The target is a DUF4268 domain-containing protein from Bacillota.

Target sequence: MFFRKKADEEMLKFFWAWFEQNEEWIIATSKTDRMAVVNAVDEKLSPAFACYHVEIEFQLGYNDGHGEFFFFDLNKRALRKDAEKLASLMPAKLQQNWTFIIEH

Starting nanobody (VHH), numbered sequentially along the chain: QVQLAESGGGLVQAGGSLRLSCAASGRTSSIYSMGWFRQAPGKERDFVAGIRLYNGSTYYADSVKGRFTITRDNYKNTLYLQMDSLKPEDTAVYYCKGSVDSGGALFRVRVWGQGTLVTVSS

In silico complex, binder last:
Amino acid sequence: MFFRKKADEEMLKFFWAWFEQNEEWIIATSKTDRMAVVNAVDEKLSPAFACYHVEIEFQLGYNDGHGEFFFFDLNKRALRKDAEKLASLMPAKLQQNWTFIIEH
Amino acid sequence: QVQLAESGGGLVQAGGSLRLSCAASGRTSSIYSMGWFRQAPGKERDFVAGIRLYNGSTYYADSVKGRFTITRDNYKNTLYLQMDSLKPEDTAVYYCKGSVDSGGALFRVRVWGQGTLVTVSS
Repeated sequence: MFFRKKADEEMLKFFWAWFEQNEEWIIATSKTDRMAVVNAVDEKLSPAFACYHVEIEFQLGYNDGHGEFFFFDLNKRALRKDAEKLASLMPAKLQQNWTFIIEH
Repeated sequence: QVQLAESGGGLVQAGGSLRLSCAASGRTSSIYSMGWFRQAPGKERDFVAGIRLYNGSTYYADSVKGRFTITRDNYKNTLYLQMDSLKPEDTAVYYCKGSVDSGGALFRVRVWGQGTLVTVSS
């Protein structure tokens, strides 16, 4: 698509590498300073979506040893395709304890 | 909990201006970001402008960049949208949105105001 917006794939890979490397911090800090976790995730993920000129929307949860990451496509087909790409790049090790969900 | 209340909508001629306000109340220290969305009849709710609180970054949809300005008064916990050079295509219900820590299972959730109608006549 000649003018289709597209997330930066290398930055998506970098985000997952960061998340995996920092998973222990994310889990521990989620118990005492959830804003710090959310802000760190936003800081690492948002640059990949800079072409959209939107604040990306996501939700996080961690309960009973299992994490949930909800990414919102804002009803935009291009953003949903990039969210699917982000999901496909999720490391297999992280998938053992984290579920990635694309919402509208 | 966080509550959002919009005001400032109304009827305006094309080329005119309006300023929307969104007053935040409740647990306002739990807000990560705020923004504006709009929904025209029969269309999906669409992003307009946003601001991240932790670093002050602002975002504008391509359709409004250069015409709309988002600002926030931290002391009053109020978000503003200055809308200049309004066009009939800007006609919509405008919603204030917050991304907040609800204290529940999810760390970051969306909170919406009730909406305020903006009508731009040709």

All structures and binding outcomes here are computed predictions, not measurements.

## Step 1: R108F

Is R108F, in the binder's CDR3, worth making?

Result: Probably not; binding is predicted to fall. Arg108 lies against target Val38 and Phe58 and forms a salt bridge with Glu55. Phenylalanine instead contacts target Arg34, Met35 and Val38, with a backbone hydrogen bond to Gln59. Other contacts shift too, and binder Lys97 loses its own bridge to target Glu55. A rigid, nonpolar ring may fit poorly here.

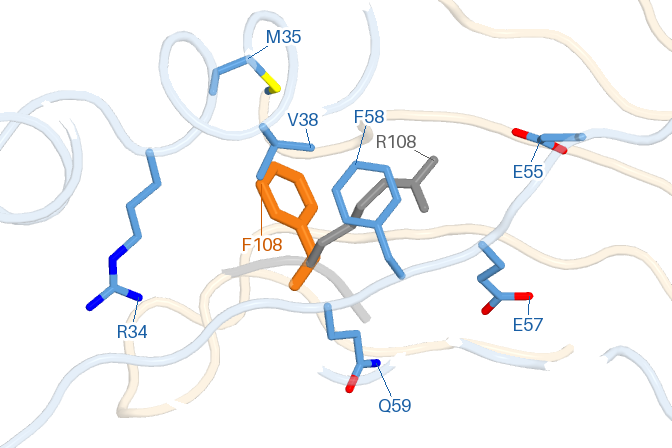
R108F near target Val38, Glu55 and Phe58, with the old side chain gray, the new one orange and target residues blue. Only one of the repeated predictions is pictured each time, with dashes for its possible hydrogen bonds; the text goes by what most predictions agree on, which may be fewer bonds.

## Step 2: Y59L

Would the CDR2 variant Y59L bind more weakly or more strongly than the working design, still the starting sequence?

Result: More strongly, the prediction says. Tyr59 rests on target His53 and Val54, and leucine keeps both contacts while adding Glu55. The smaller hydrophobic side chain may settle more closely against this target loop. Y59L joins the working design.

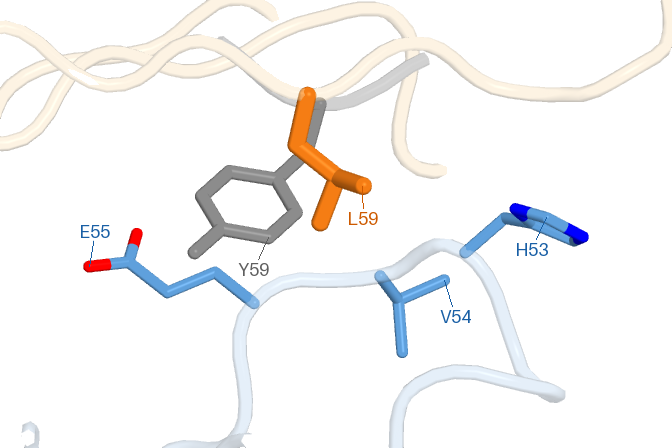
Y59L beside target His53, Val54 and Glu55.

## Step 3: F107D

True or false: the CDR3 variant F107D and the working design bind about equally?

Result: False; predicted binding is far worse. Phe107 nestles among target Ser30, Arg34, Val38, Leu60 and Gly61, and its backbone hydrogen-bonds to that of Leu60. With aspartate, the binder cannot be placed reliably. A short, charged group is probably a poor replacement for a large hydrophobic ring here.

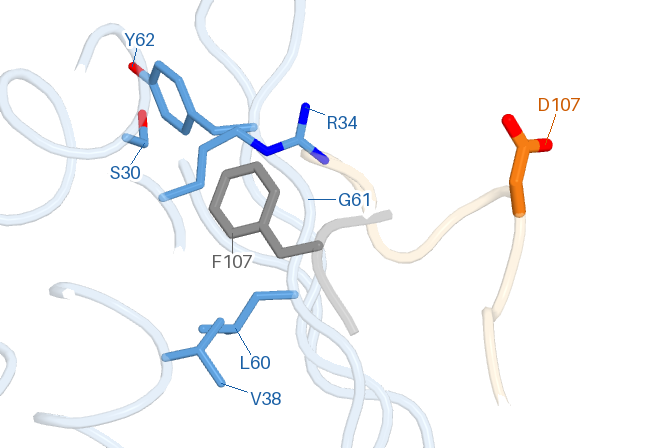
F107D, laid onto the earlier design's pose, among target Arg34, Val38, Leu60 and Gly61.

## Step 4: Y32E

Does Y32E, in CDR1, strengthen, weaken or preserve binding?

Result: It weakens binding, by this prediction. Tyr32 covers Met35 and Val38 on a target helix. Glutamate keeps only Val38 and brings a negative charge close to target Asp42 and Glu55. Lost packing and repulsion may both contribute, despite a new contact between binder Phe107 and target Val37.

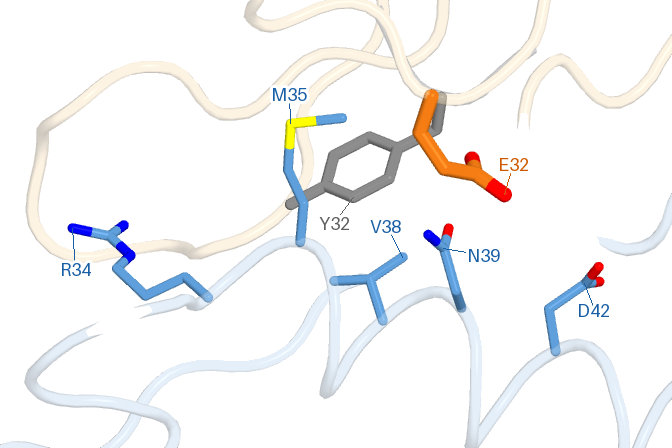
Y32E beside target Met35, Val38 and Asp42.

## Step 5: Y32R

Is Y32R, the opposite charge at that position, worth making?

Result: Probably not; binding is predicted to fall sharply. Arginine replaces the ring that rests on target Met35 and Val38, and the modelled complex is too uncertain for new contacts to be read. Since neither charge works, the ring itself seems to matter.

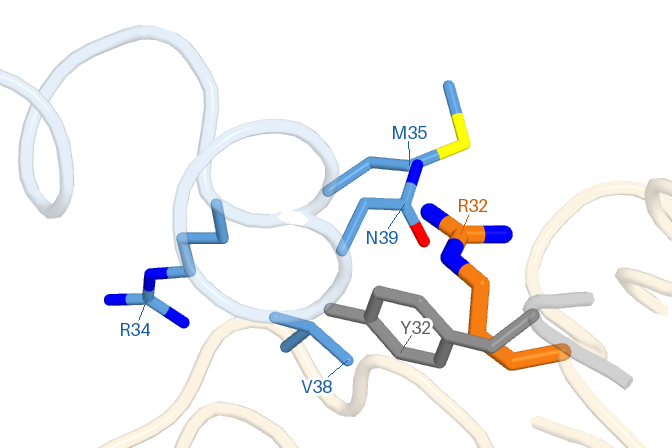
Y32R with target Arg34, Met35, Val38 and Asn39.

## Step 6: Y54H

Would the CDR2 variant Y54H bind more weakly or more strongly than the working design?

Result: More weakly, as modelled. Tyr54 leans on target Asn39 and hydrogen-bonds to Asp42. Histidine still touches Asn39, but trades the Asp42 bond for bonds to Asn39 and Glu43. The new bonds apparently do not make up for tyrosine's larger ring or its reach to Asp42.

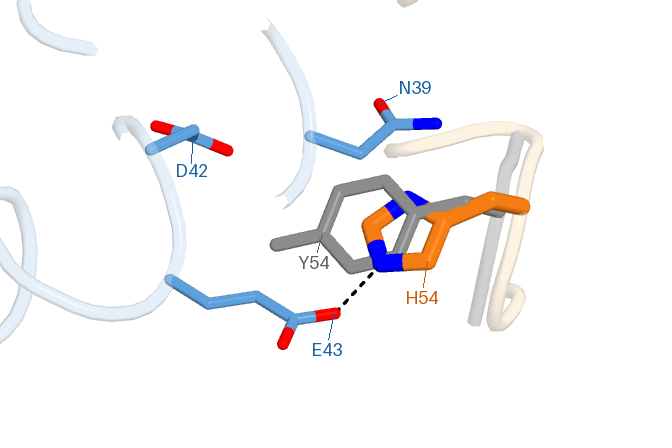
Y54H beside target Asn39, Asp42 and Glu43.

## Step 7: L106P

True or false: L106P, in CDR3, leaves binding about the same?

Result: False; computed binding is far worse. Leu106 contacts target Gln59 and Phe70, while its backbone hydrogen-bonds to Arg34. Proline retains only Gln59, and binder Gly104 also loses its backbone bond to target Arg34. Proline restricts the backbone, so it probably distorts the loop as well as removing packing.

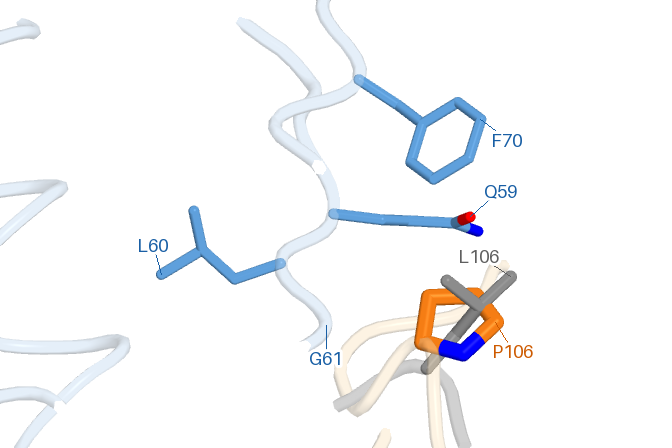
L106P with target Gln59, Leu60, Gly61 and Phe70.

## Step 8: F107T

Does F107T strengthen, weaken or preserve binding?

Result: It greatly weakens predicted binding. Threonine hydrogen-bonds to the backbone of target Leu60, but all the ring's packing against Ser30, Arg34, Val38, Leu60 and Gly61 disappears. A small neutral residue fares badly just as aspartate does, suggesting a need for hydrophobic bulk.

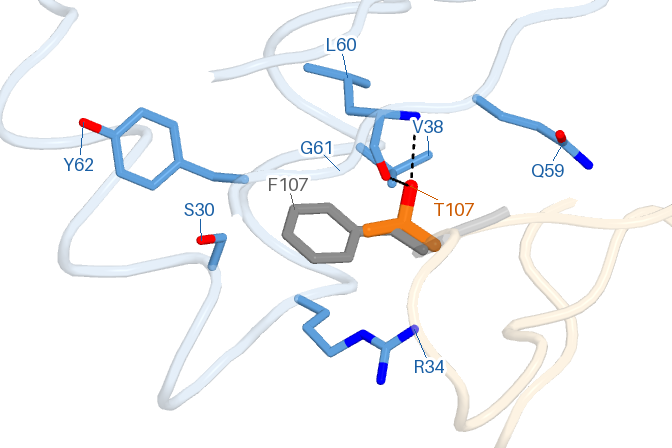
F107T among target Ser30, Arg34, Val38 and Leu60.

## Step 9: S33A

Is S33A, in CDR1, worth making?

Result: Probably not; a drop in binding is expected. Ser33 hydrogen-bonds to target Glu55, whereas alanine only grazes it. The substitution removes just a hydroxyl, so the missing bond is the likely cause.

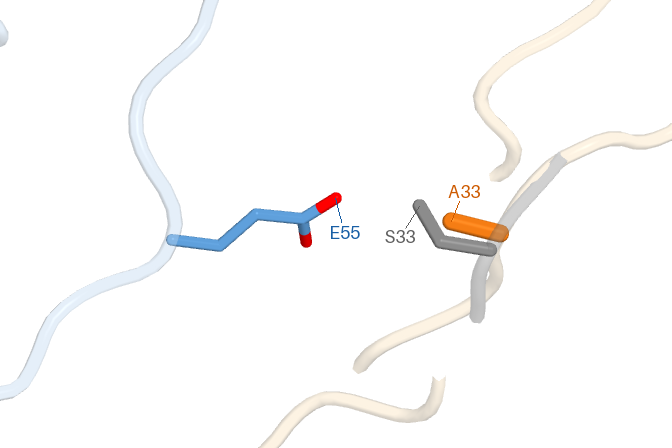
S33A beside target Glu55.

## Step 10: Y32I

Would the Y32I variant bind more weakly or more strongly than the working design?

Result: Far more weakly, by prediction. Isoleucine touches target Met35 and Val38 just as tyrosine does, so the contacts do not explain the loss. A branched side chain may be unable to stand in for a broad, flat ring.

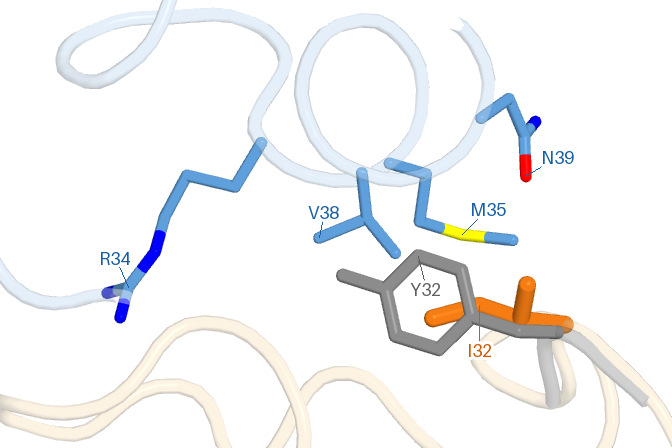
Y32I with target Arg34, Met35, Val38 and Asn39.

## Step 11: R110F

True or false: the CDR3 variant R110F and the working design bind about equally?

Result: False; the variant is predicted to bind better. Arg110 lies against Glu57 and Phe72 on the target's strands. Phenylalanine keeps both and adds Gln59, while binder Phe107 picks up target Val37. An aromatic ring plausibly suits the surface beside Phe72. R110F joins Y59L in the working design.

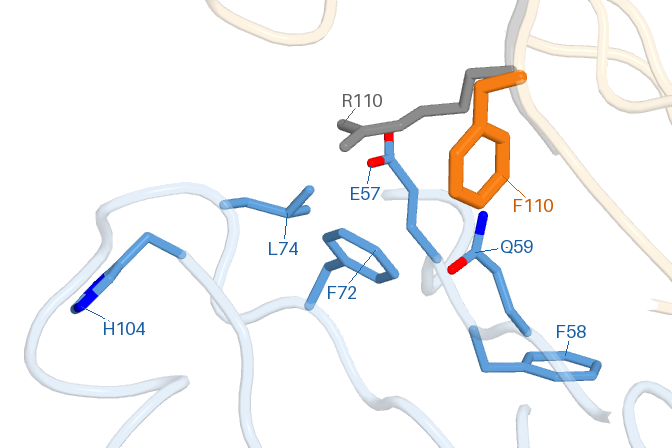
R110F near target Glu57, Gln59 and Phe72.

## Step 12: R108Q

Does R108Q strengthen, weaken or preserve binding?

Result: It strengthens binding, by this prediction. Glutamine gives up arginine's salt bridge to target Glu55 but keeps the Val38 contact and a backbone bond to Gln59. It also packs against Gln59, and exchanges packing on Phe58 for a hydrogen bond to that residue's backbone. Binder Tyr32 gains contacts with target Arg34 and Met35, and binder Phe47 with target Glu55. A shorter polar side chain seems to fit this strand better than arginine or phenylalanine. R108Q is carried forward.

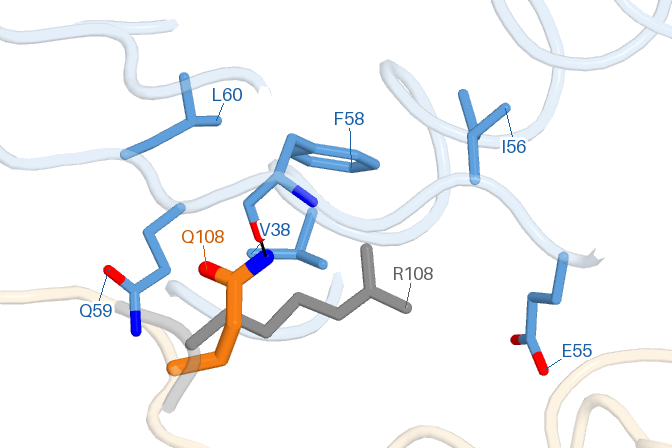
R108Q among target Val38, Glu55, Phe58 and Gln59.

## Step 13: S30M

Is S30M, in the binder's CDR1, worth making?

Result: Not for binding; little change is expected. Binder Ser30 only brushes target Met35. Methionine packs against it, but binder Tyr32 loses its contact with target Arg34 and its bond to the Met35 backbone. Gain and loss may cancel, and serine stays.

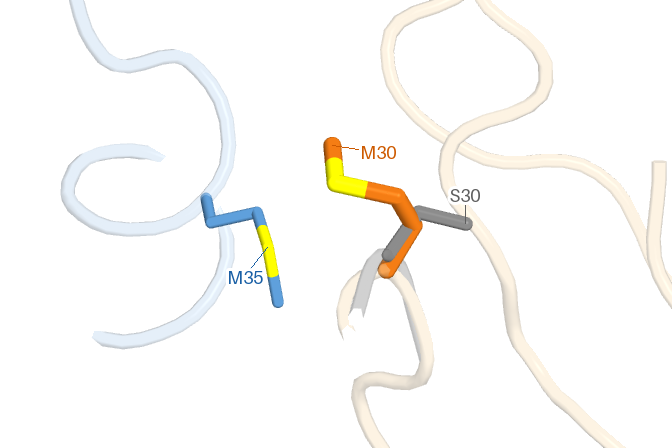
S30M beside target Met35.

## Step 14: F110S

Would the F110S variant bind more weakly or more strongly than the working design?

Result: More weakly, as computed. Serine replaces packing against target Glu57, Gln59 and Phe72 with a hydrogen bond to Glu57, and binder Gln108 gains a bond to the backbone of target Leu60. Covering this surface appears to be worth more than those polar links.

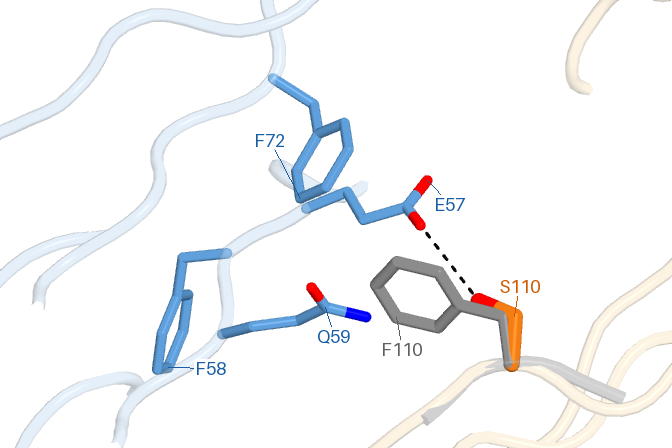
F110S near target Glu57, Gln59 and Phe72.

## Step 15: S33A

True or false: with R110F and R108Q now in place, S33A leaves binding about the same?

Result: False; predicted binding is again worse. The hydrogen bond to target Glu55 is lost, and alanine makes no consistent contact. The same outcome in two backgrounds supports a role for the hydroxyl.

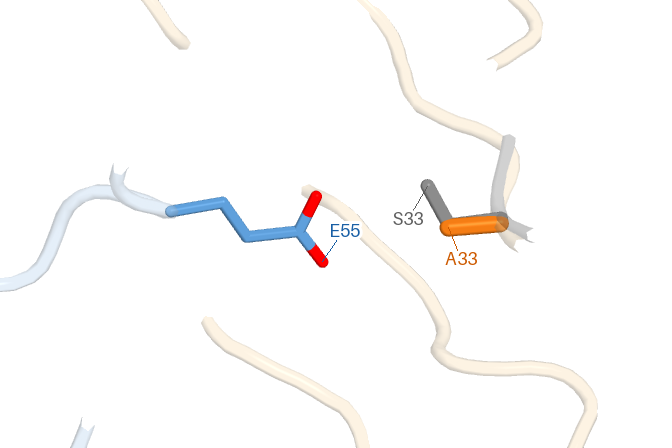
S33A with target Glu55.

## Step 16: S30Q

Does S30Q in the binder strengthen, weaken or preserve binding?

Result: It roughly preserves modelled binding. Like serine, glutamine hardly reaches target Met35. Binder Tyr32 loses the same contacts as with S30M, at no clear cost, so these may be minor. The working design is unchanged.

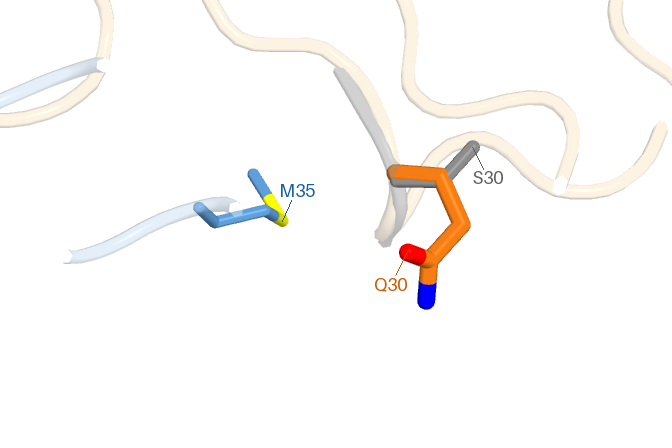
S30Q beside target Met35.

## Step 17: D101Q

Is D101Q, in CDR3, worth making?

Result: Probably not; binding is predicted to fall. Asp101 forms a salt bridge with target Arg34. Glutamine instead rests on Arg34 and hydrogen-bonds to the Met35 backbone, while binder Ser102 adds a backbone bond to target Arg34. These contacts apparently cannot replace the charge pair.

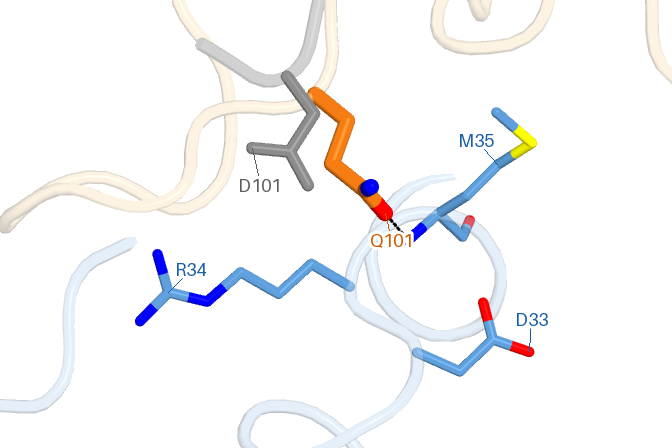
D101Q near target Asp33, Arg34 and Met35.

## What the target wants

The best design carries Y59L, R110F and R108Q. It is predicted to bind far better than the starting nanobody, with a confidently modelled interface.

Final sequence: QVQLAESGGGLVQAGGSLRLSCAASGRTSSIYSMGWFRQAPGKERDFVAGIRLYNGSTLYADSVKGRFTITRDNYKNTLYLQMDSLKPEDTAVYYCKGSVDSGGALFQVFVWGQGTLVTVSS

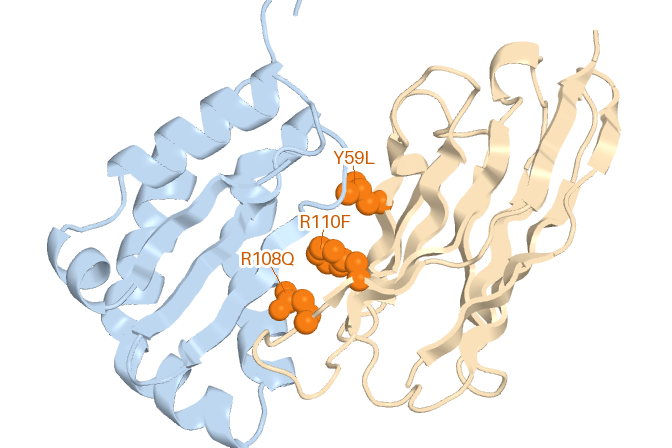
The final complex, with the target pale blue, the binder pale orange and the side chains that differ from the start as orange spheres.

The predictions favor a CDR3 that packs broadly against the target's helix and strands. Binder Phe107 supplies a large ring between target Arg34, Val38 and Leu60, with binder Leu106 reaching target Phe70. Position 108 does best with glutamine, which bonds to the target backbone, and position 110 with phenylalanine beside target Phe72. Outside CDR3, they favor binder Tyr32 over target Met35 and Val38, and binder Leu59 against the target loop from His53 to Glu55.

The favored polar pairs are binder Ser33 with target Glu55, binder Tyr54 with target Asp42, and binder Asp101 with target Arg34. Binder position 30 tolerates both substitutions tried, without predicted gain.

The predictions argue against small polar residues at binder positions 107 and 110, proline at 106, phenylalanine at 108, and charged residues or isoleucine at 32. They also discourage giving up any of those polar pairs, even when new hydrogen bonds form in their place.